The target is the Thoeris anti-defense 2-like domain-containing protein.

Target sequence: MNFGKAIEKLKQGYKVKRAGWNGKGIFIALKKASKDEAMTHDYIYIDTTGLQTTNSDAPLDRVPWLASQTDMLSEDWELV

Starting antibody Fv, with VH and VL each numbered sequentially: VH: EVQLVESGGGLVQPGGSLRLSCAASGFTINDYAIHWVRQAPGKGLEWVAGIQPFDGWIYYADSVKGRFTISADTSKNTAYLQMNSLRAEDTAVYYCARSHYGIPDGFDYWGQGTLVTVSS VL: DIQMTQSPSSLSASVGDRVTITCRASQFVDDDLLAWYQQKPGKAPKLLIYGASKLESGVPSRFSGSGSGTDFTLTISSLQPEDFATYYCQQRDGIKWTFGQGTKVEIK

Here is the predicted structure of the unmutated complex.
Amino acid sequence: MNFGKAIEKLKQGYKVKRAGWNGKGIFIALKKASKDEAMTHDYIYIDTTGLQTTNSDAPLDRVPWLASQTDMLSEDWELV
Amino acid sequence: EVQLVESGGGLVQPGGSLRLSCAASGFTINDYAIHWVRQAPGKGLEWVAGIQPFDGWIYYADSVKGRFTISADTSKNTAYLQMNSLRAEDTAVYYCARSHYGIPDGFDYWGQGTLVTVSS
Amino acid sequence: DIQMTQSPSSLSASVGDRVTITCRASQFVDDDLLAWYQQKPGKAPKLLIYGASKLESGVPSRFSGSGSGTDFTLTISSLQPEDFATYYCQQRDGIKWTFGQGTKVEIK
């Protein structure tokens, strides 16, 4: 699916990924704003916490996602 | 080991209120989605509401929107369905069920259900 | 809203028969979002198939799912006495989940 479709899926609570992303368990998701958290608006994050790797020093993390032009123009988006 | 246990069902008059609980064990509800599905006597399954606590997603069927409120208390590993303005057509066995959130999968674990009867 | 229509509403079959149940959506359904459930009387539903064709762990291999778009099929290749149940398809349309009306399988 294209990036526009991926955004629609994110706005429905799906996790999405690019087929071309290296490594299993990488995805982006939309988190709804909550009064119990520092972020006051909805945001998209990238999640690498499920990444399978032999590198014990690799960061397994959830961070706000910064979309690149390559990501926005890609058509290999899929549901996780 | 994964279990879901519903409670709080009973007999209530039309226009009344009832709160259902779904106690989970063997997994952390914050990592999943929890759904309420009802089945009227002799009828099929109807999805009612869903919650994903970690990302804060809440979903309702049109038939219950504005009357029912789904919530979760992750510290008690329990989901709730607050049912207000109850009608006779809300009479059903209410199941809670689990899915993986944000991915295409089915409802892999179900509770045994709790009966709600709305009758004068 | 997407409507899910199952066919037949009920059927009778003998042990060992091949049983086919269909589910038709009123609109295109993403195959990844279609599931099948078995429900025995007085019991909660049990997941059989997800993603239209993926067999849930612990489900016998005589169950299989197929189809795409608007037409989906659950097949029981050799009906067993324990398969006497009602079967439901389910899909997700964005922010809503919809079940078919059910198919009751009775053993002769």

All structures and binding effects described here are computational predictions rather than experimental measurements.

What happens with VH W57→F in CDR-H2?

Result: The modelled interaction gets stronger. Tryptophan rests against target K11, Q12, G13, L30 and K32 and hydrogen-bonds to the L30 backbone. Phenylalanine gives up that bond but covers the same patch, suggesting that the fit of the ring matters more. This candidate becomes the current lead.

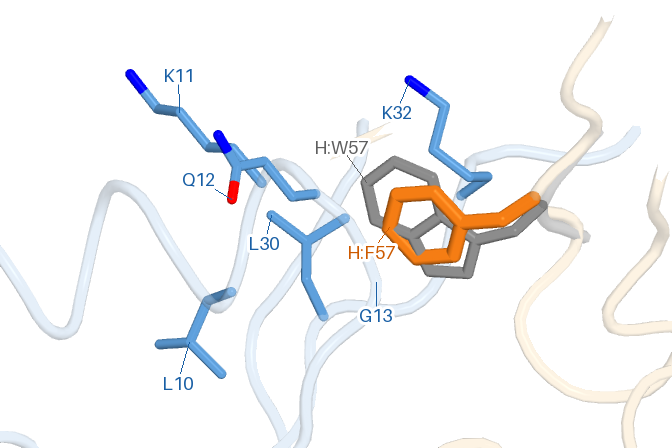
VH W57→F is shown with the old side chain gray, the new one orange, and target L10, K11, Q12, G13, L30 and K32 blue. Here and below, any dashes link polar atoms that lie close in one sampled model; only those that persist from model to model count as bonds in the text.

What does pairing VH Y101→R in CDR-H3 with VL R92→K in CDR-L3 do?

Result: The pair is expected to reduce affinity greatly and is dropped. VH Y101 leans on target K15, whereas arginine finds no stable partner. VL K92 still touches target Y14 but lacks arginine's hydrogen bonds to Y14 and the Q12 backbone. The antibody also shifts, losing contacts with target G13 and V80. Neither substitution can be blamed alone.

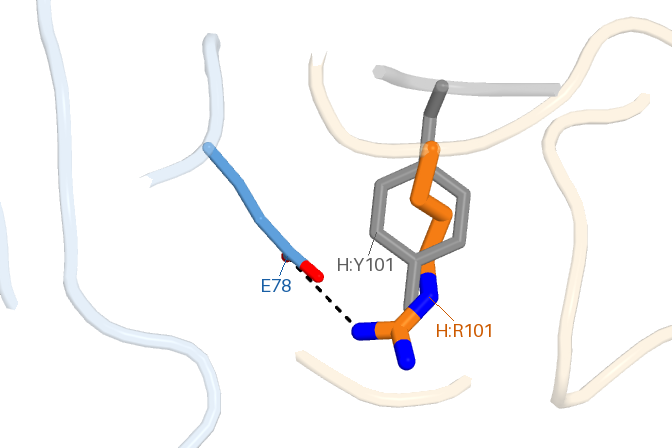
VH Y101→R appears near target E78, with the old binder overlaid on the new pose.

How does VH F54→M in CDR-H2 fare?

Result: The modelled interaction weakens, so phenylalanine stays. Methionine keeps the backbone hydrogen bond to target K31 but loses the contact with target R62, and VH Q52 loses its bond to the target G13 backbone. A flat ring may suit the arginine better than a flexible chain does.

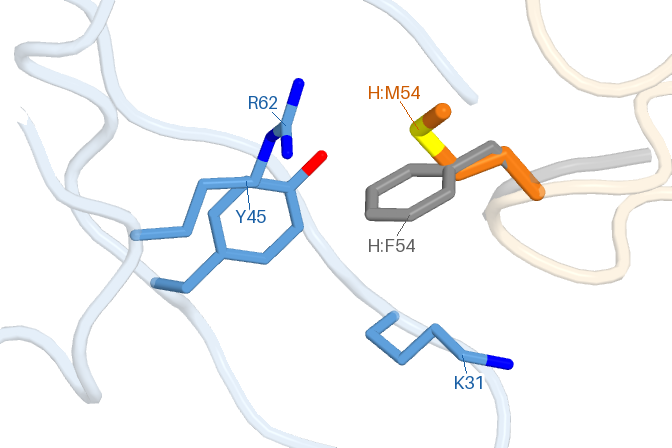
VH F54→M is shown beside target K31, Y45 and R62.

What if VH Q52→G in CDR-H2 accompanies VL G94→N in CDR-L3?

Result: Predicted affinity falls sharply, and the current lead stands. VH Q52 normally hydrogen-bonds to the target G13 backbone, while VL G94 only grazes target Q12 and Y14. The candidate cannot be placed reliably, so its contacts are unknown. Removing the glutamine side chain or crowding the glycine site could each contribute.

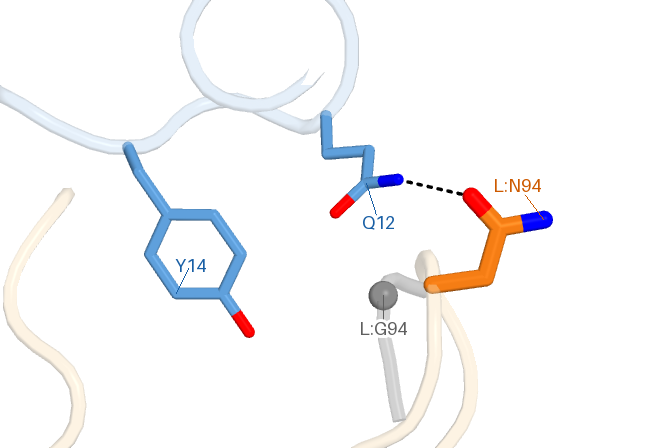
VL G94→N is shown with target Q12 and Y14.

What is the effect of VH Y59→R in CDR-H2?

Result: The modelled interaction gets much weaker, and tyrosine is retained. It hydrogen-bonds to the target Q12 backbone, while the arginine candidate has no dependable binding position. Arginine can also donate hydrogen bonds, but its flexibility or charge may make it a poor replacement.

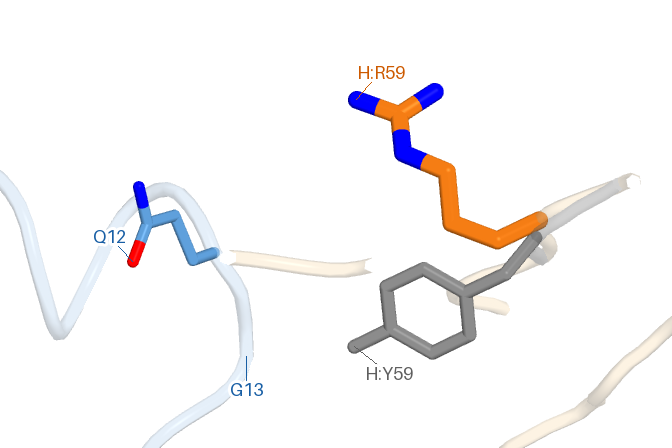
VH Y59→R is overlaid on the earlier pose beside target Q12 and G13.

And VH Y59→N?

Result: This substitution is also expected to reduce affinity greatly and is set aside. The bond to the target Q12 backbone disappears, with no lasting contact in its place. Asparagine is polar but probably too short to span the same gap.

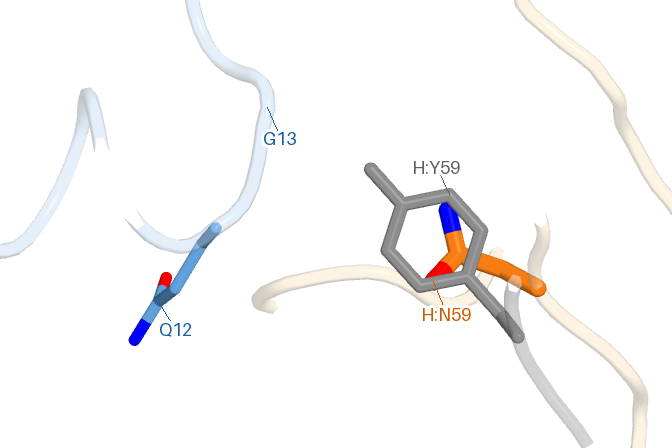
VH Y59→N is shown near target Q12 and G13.

What follows from VH F57→G?

Result: A large loss of affinity is predicted, so the current lead keeps phenylalanine. Glycine removes the ring lying against target K11, Q12, G13, L30 and K32, and no trustworthy arrangement of the complex emerges. The ring plausibly anchors CDR-H2, and glycine may also loosen the loop.

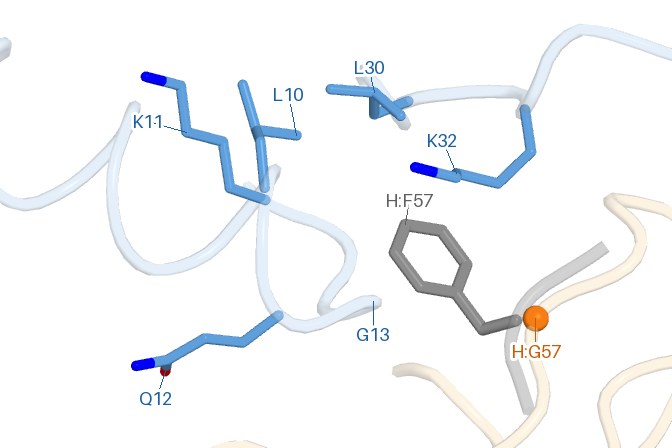
VH F57→G is overlaid on the earlier pose among target L10, K11, Q12, G13, L30 and K32.

How does VH Y101→W change things?

Result: The modelled interaction gets weaker, and the candidate is not kept. Tryptophan preserves tyrosine's contact with target K15, adds a backbone hydrogen bond to it, and reaches target F27 and Y45. These gains do not explain the decline, a reminder that touching more of the target need not improve a design.

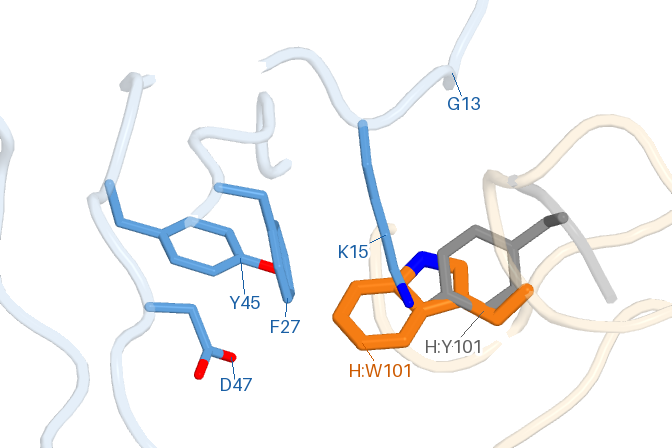
VH Y101→W is shown with target G13, K15, F27, Y45 and D47.

What about VH D55→N in CDR-H2 together with VH Y101→E?

Result: The pair is expected to enhance affinity and joins VH F57 in the current lead. Like aspartate, asparagine makes a backbone-to-backbone hydrogen bond with target K32 and both touches and hydrogen-bonds to target Y45. Glutamate gives up tyrosine's contact with target K15 without settling elsewhere, while VL G94 gains a backbone hydrogen bond to target Y14. Relocating a negative charge may suit this lysine-rich surface, but neither substitution is tested alone.

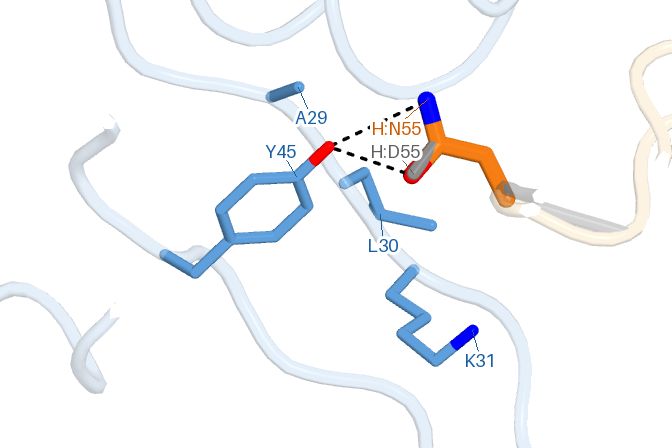
VH D55→N is shown beside target A29, L30, K31 and Y45.

What do VH G102→S and VH I103→P do together in CDR-H3?

Result: Predicted affinity is essentially unchanged, as is the current lead. Both original residues only brush target V80. Serine now meets target Y14 and K15 and hydrogen-bonds to the K15 backbone, proline settles against V80, and VH N55 gains contact with target K31. The contacts do not reveal why no benefit follows.

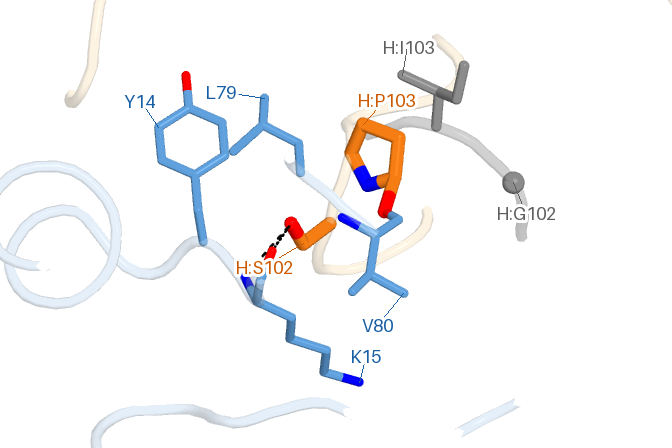
VH G102→S and I103→P appear with target Y14, K15, L79 and V80, with the old binder overlaid on the new pose.

How does the neighbouring substitution VH P104→I turn out?

Result: It is expected to reduce affinity, so proline remains. Proline makes only glancing contact with target Y14 and V80. Isoleucine sits more fully against Y14, and a salt bridge appears between VH D31 and target R62. One possibility is that proline's restraint on the loop is worth more than these additions.

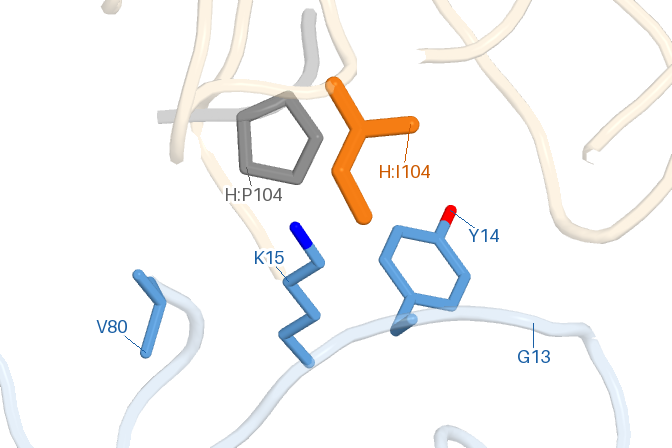
VH P104→I is shown with target G13, Y14, K15 and V80.

What comes of combining VH Q52→H and VH N55→V?

Result: The modelled interaction becomes far weaker, and neither is carried forward. Histidine loses glutamine's hydrogen bond to the target G13 backbone. Valine keeps the backbone bond with target K32 and still touches target Y45, but its nonpolar side chain cannot hydrogen-bond to that tyrosine. Either lost bond could matter.

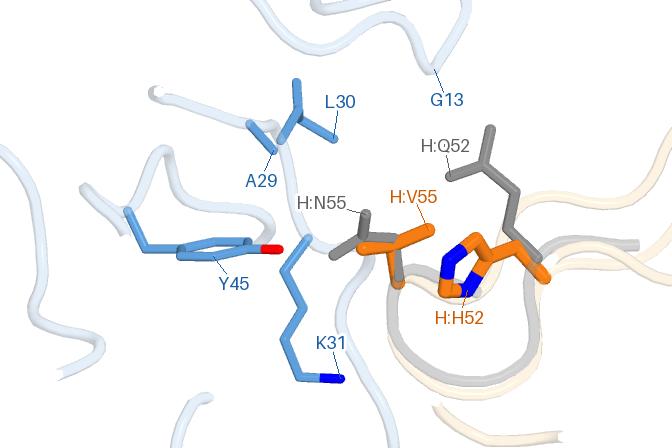
VH Q52→H and N55→V are shown among target G13, A29, L30, K31 and Y45.

What happens when VH F57→Y is paired with VL R92→L?

Result: Lower affinity is predicted, and the current lead holds. Tyrosine keeps phenylalanine's contacts and adds a hydrogen bond to the target L10 backbone. Leucine replaces arginine's hold on target Q12 and Y14 with just a backbone hydrogen bond to Y14. Elsewhere, VH E101 and G102 gain backbone bonds to target K15, and VL D93 forms a salt bridge with target K9. This candidate alone cannot show which substitution is responsible.

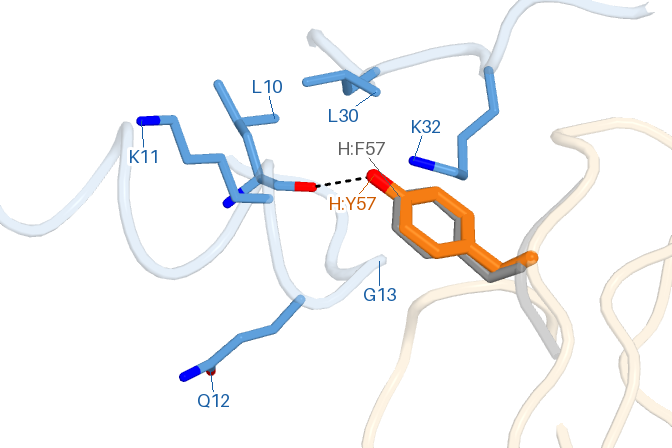
VH F57→Y is shown with target L10, K11, Q12, G13, L30 and K32.

What does VH F57→Y do by itself?

Result: The modelled interaction gets much weaker, so phenylalanine stays. Tyrosine again covers the same patch and bonds to the target L10 backbone, but VL G94 loses its bond to target Y14. Accommodating the hydroxyl may cost more than its hydrogen bond returns. The milder decline of the preceding pair suggests that VL R92→L partly compensates in that setting.

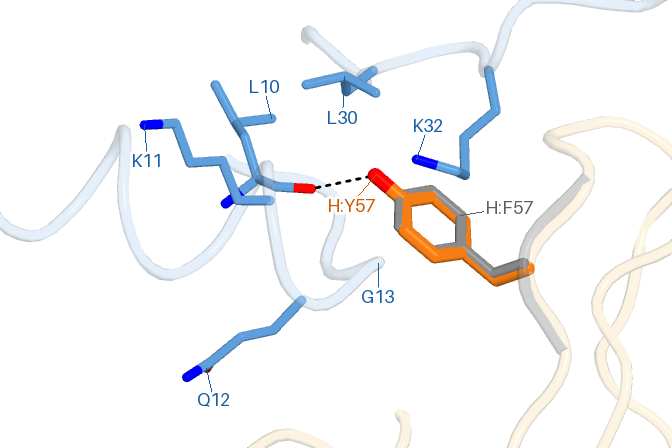
VH F57→Y alone is shown among target L10, K11, Q12, G13, L30 and K32.

How does VH Y59→R behave now that VH N55 and E101 are present?

Result: Once more it is expected to reduce affinity greatly and is discarded. This time arginine keeps the hydrogen bond to the target Q12 backbone, but VL I95 loses contact with Q12. Tyrosine therefore seems to supply more than a bond, perhaps using its ring to organize the neighbouring residues.

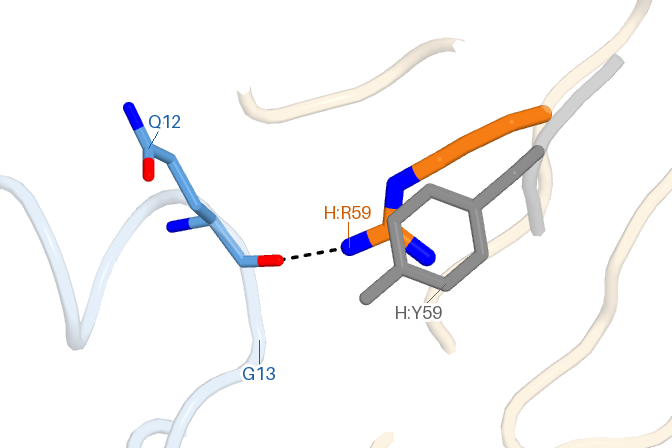
VH Y59→R is shown beside target Q12 and G13.

What is the effect of VL I95→L in CDR-L3?

Result: The modelled interaction stays about as strong, and the current lead keeps isoleucine. Both side chains rest against target Q12, although with leucine VL G94 loses its backbone bond to target Y14. The site appears to accept either hydrophobic shape, and that bond may not be decisive.

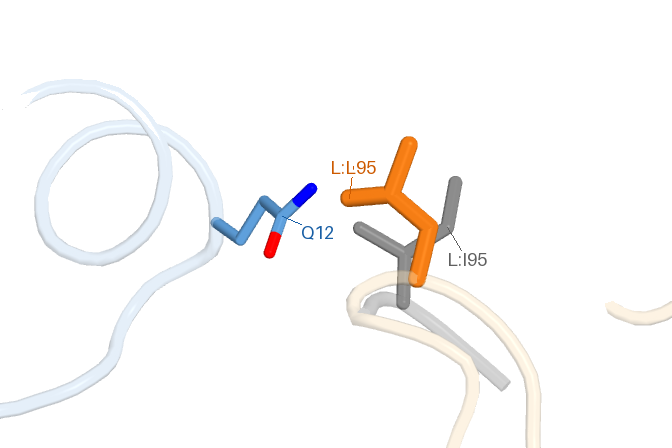
VL I95→L is shown next to target Q12.

Which design comes out best overall?

It carries VH W57→F, D55→N and Y101→E, with VL unchanged. Its interface is confidently predicted, and its modelled interaction is much stronger than that of the starting design.

Its sequence: VH: EVQLVESGGGLVQPGGSLRLSCAASGFTINDYAIHWVRQAPGKGLEWVAGIQPFNGFIYYADSVKGRFTISADTSKNTAYLQMNSLRAEDTAVYYCARSHEGIPDGFDYWGQGTLVTVSS VL: DIQMTQSPSSLSASVGDRVTITCRASQFVDDDLLAWYQQKPGKAPKLLIYGASKLESGVPSRFSGSGSGTDFTLTISSLQPEDFATYYCQQRDGIKWTFGQGTKVEIK

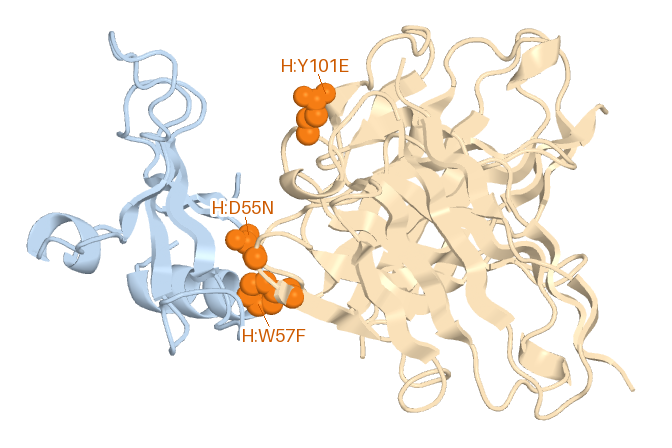
The whole complex shows the target in pale blue and the binder in pale orange, with side chains that differ from the start as orange spheres.

What does this target want from a binder?

The predictions favor a CDR-H2 that combines aromatic contact with hydrogen bonds to the target's backbone. At VH 57, phenylalanine suits the patch of target K11, Q12, G13, L30 and K32 better than tryptophan, and far better than tyrosine or glycine. VH 59 favors tyrosine reaching the target Q12 backbone, and VH 54 favors phenylalanine against target K31, Y45 and R62. The amides of VH Q52 and N55 appear to suit target G13 and Y45, although that evidence comes from paired substitutions.

VL completes the interface around target Q12 and Y14 through R92, G94 and either isoleucine or leucine at 95, with VL L33 against target L79. The separate roles of VL R92 and G94 remain uncertain. CDR-H3 contributes little direct contact, and adding more brings no predicted gain.

The predictions argue against removing the rings at VH 54, 57 or 59, adding a hydroxyl at VH 57, placing tryptophan at VH 101, or exchanging VH P104 for isoleucine.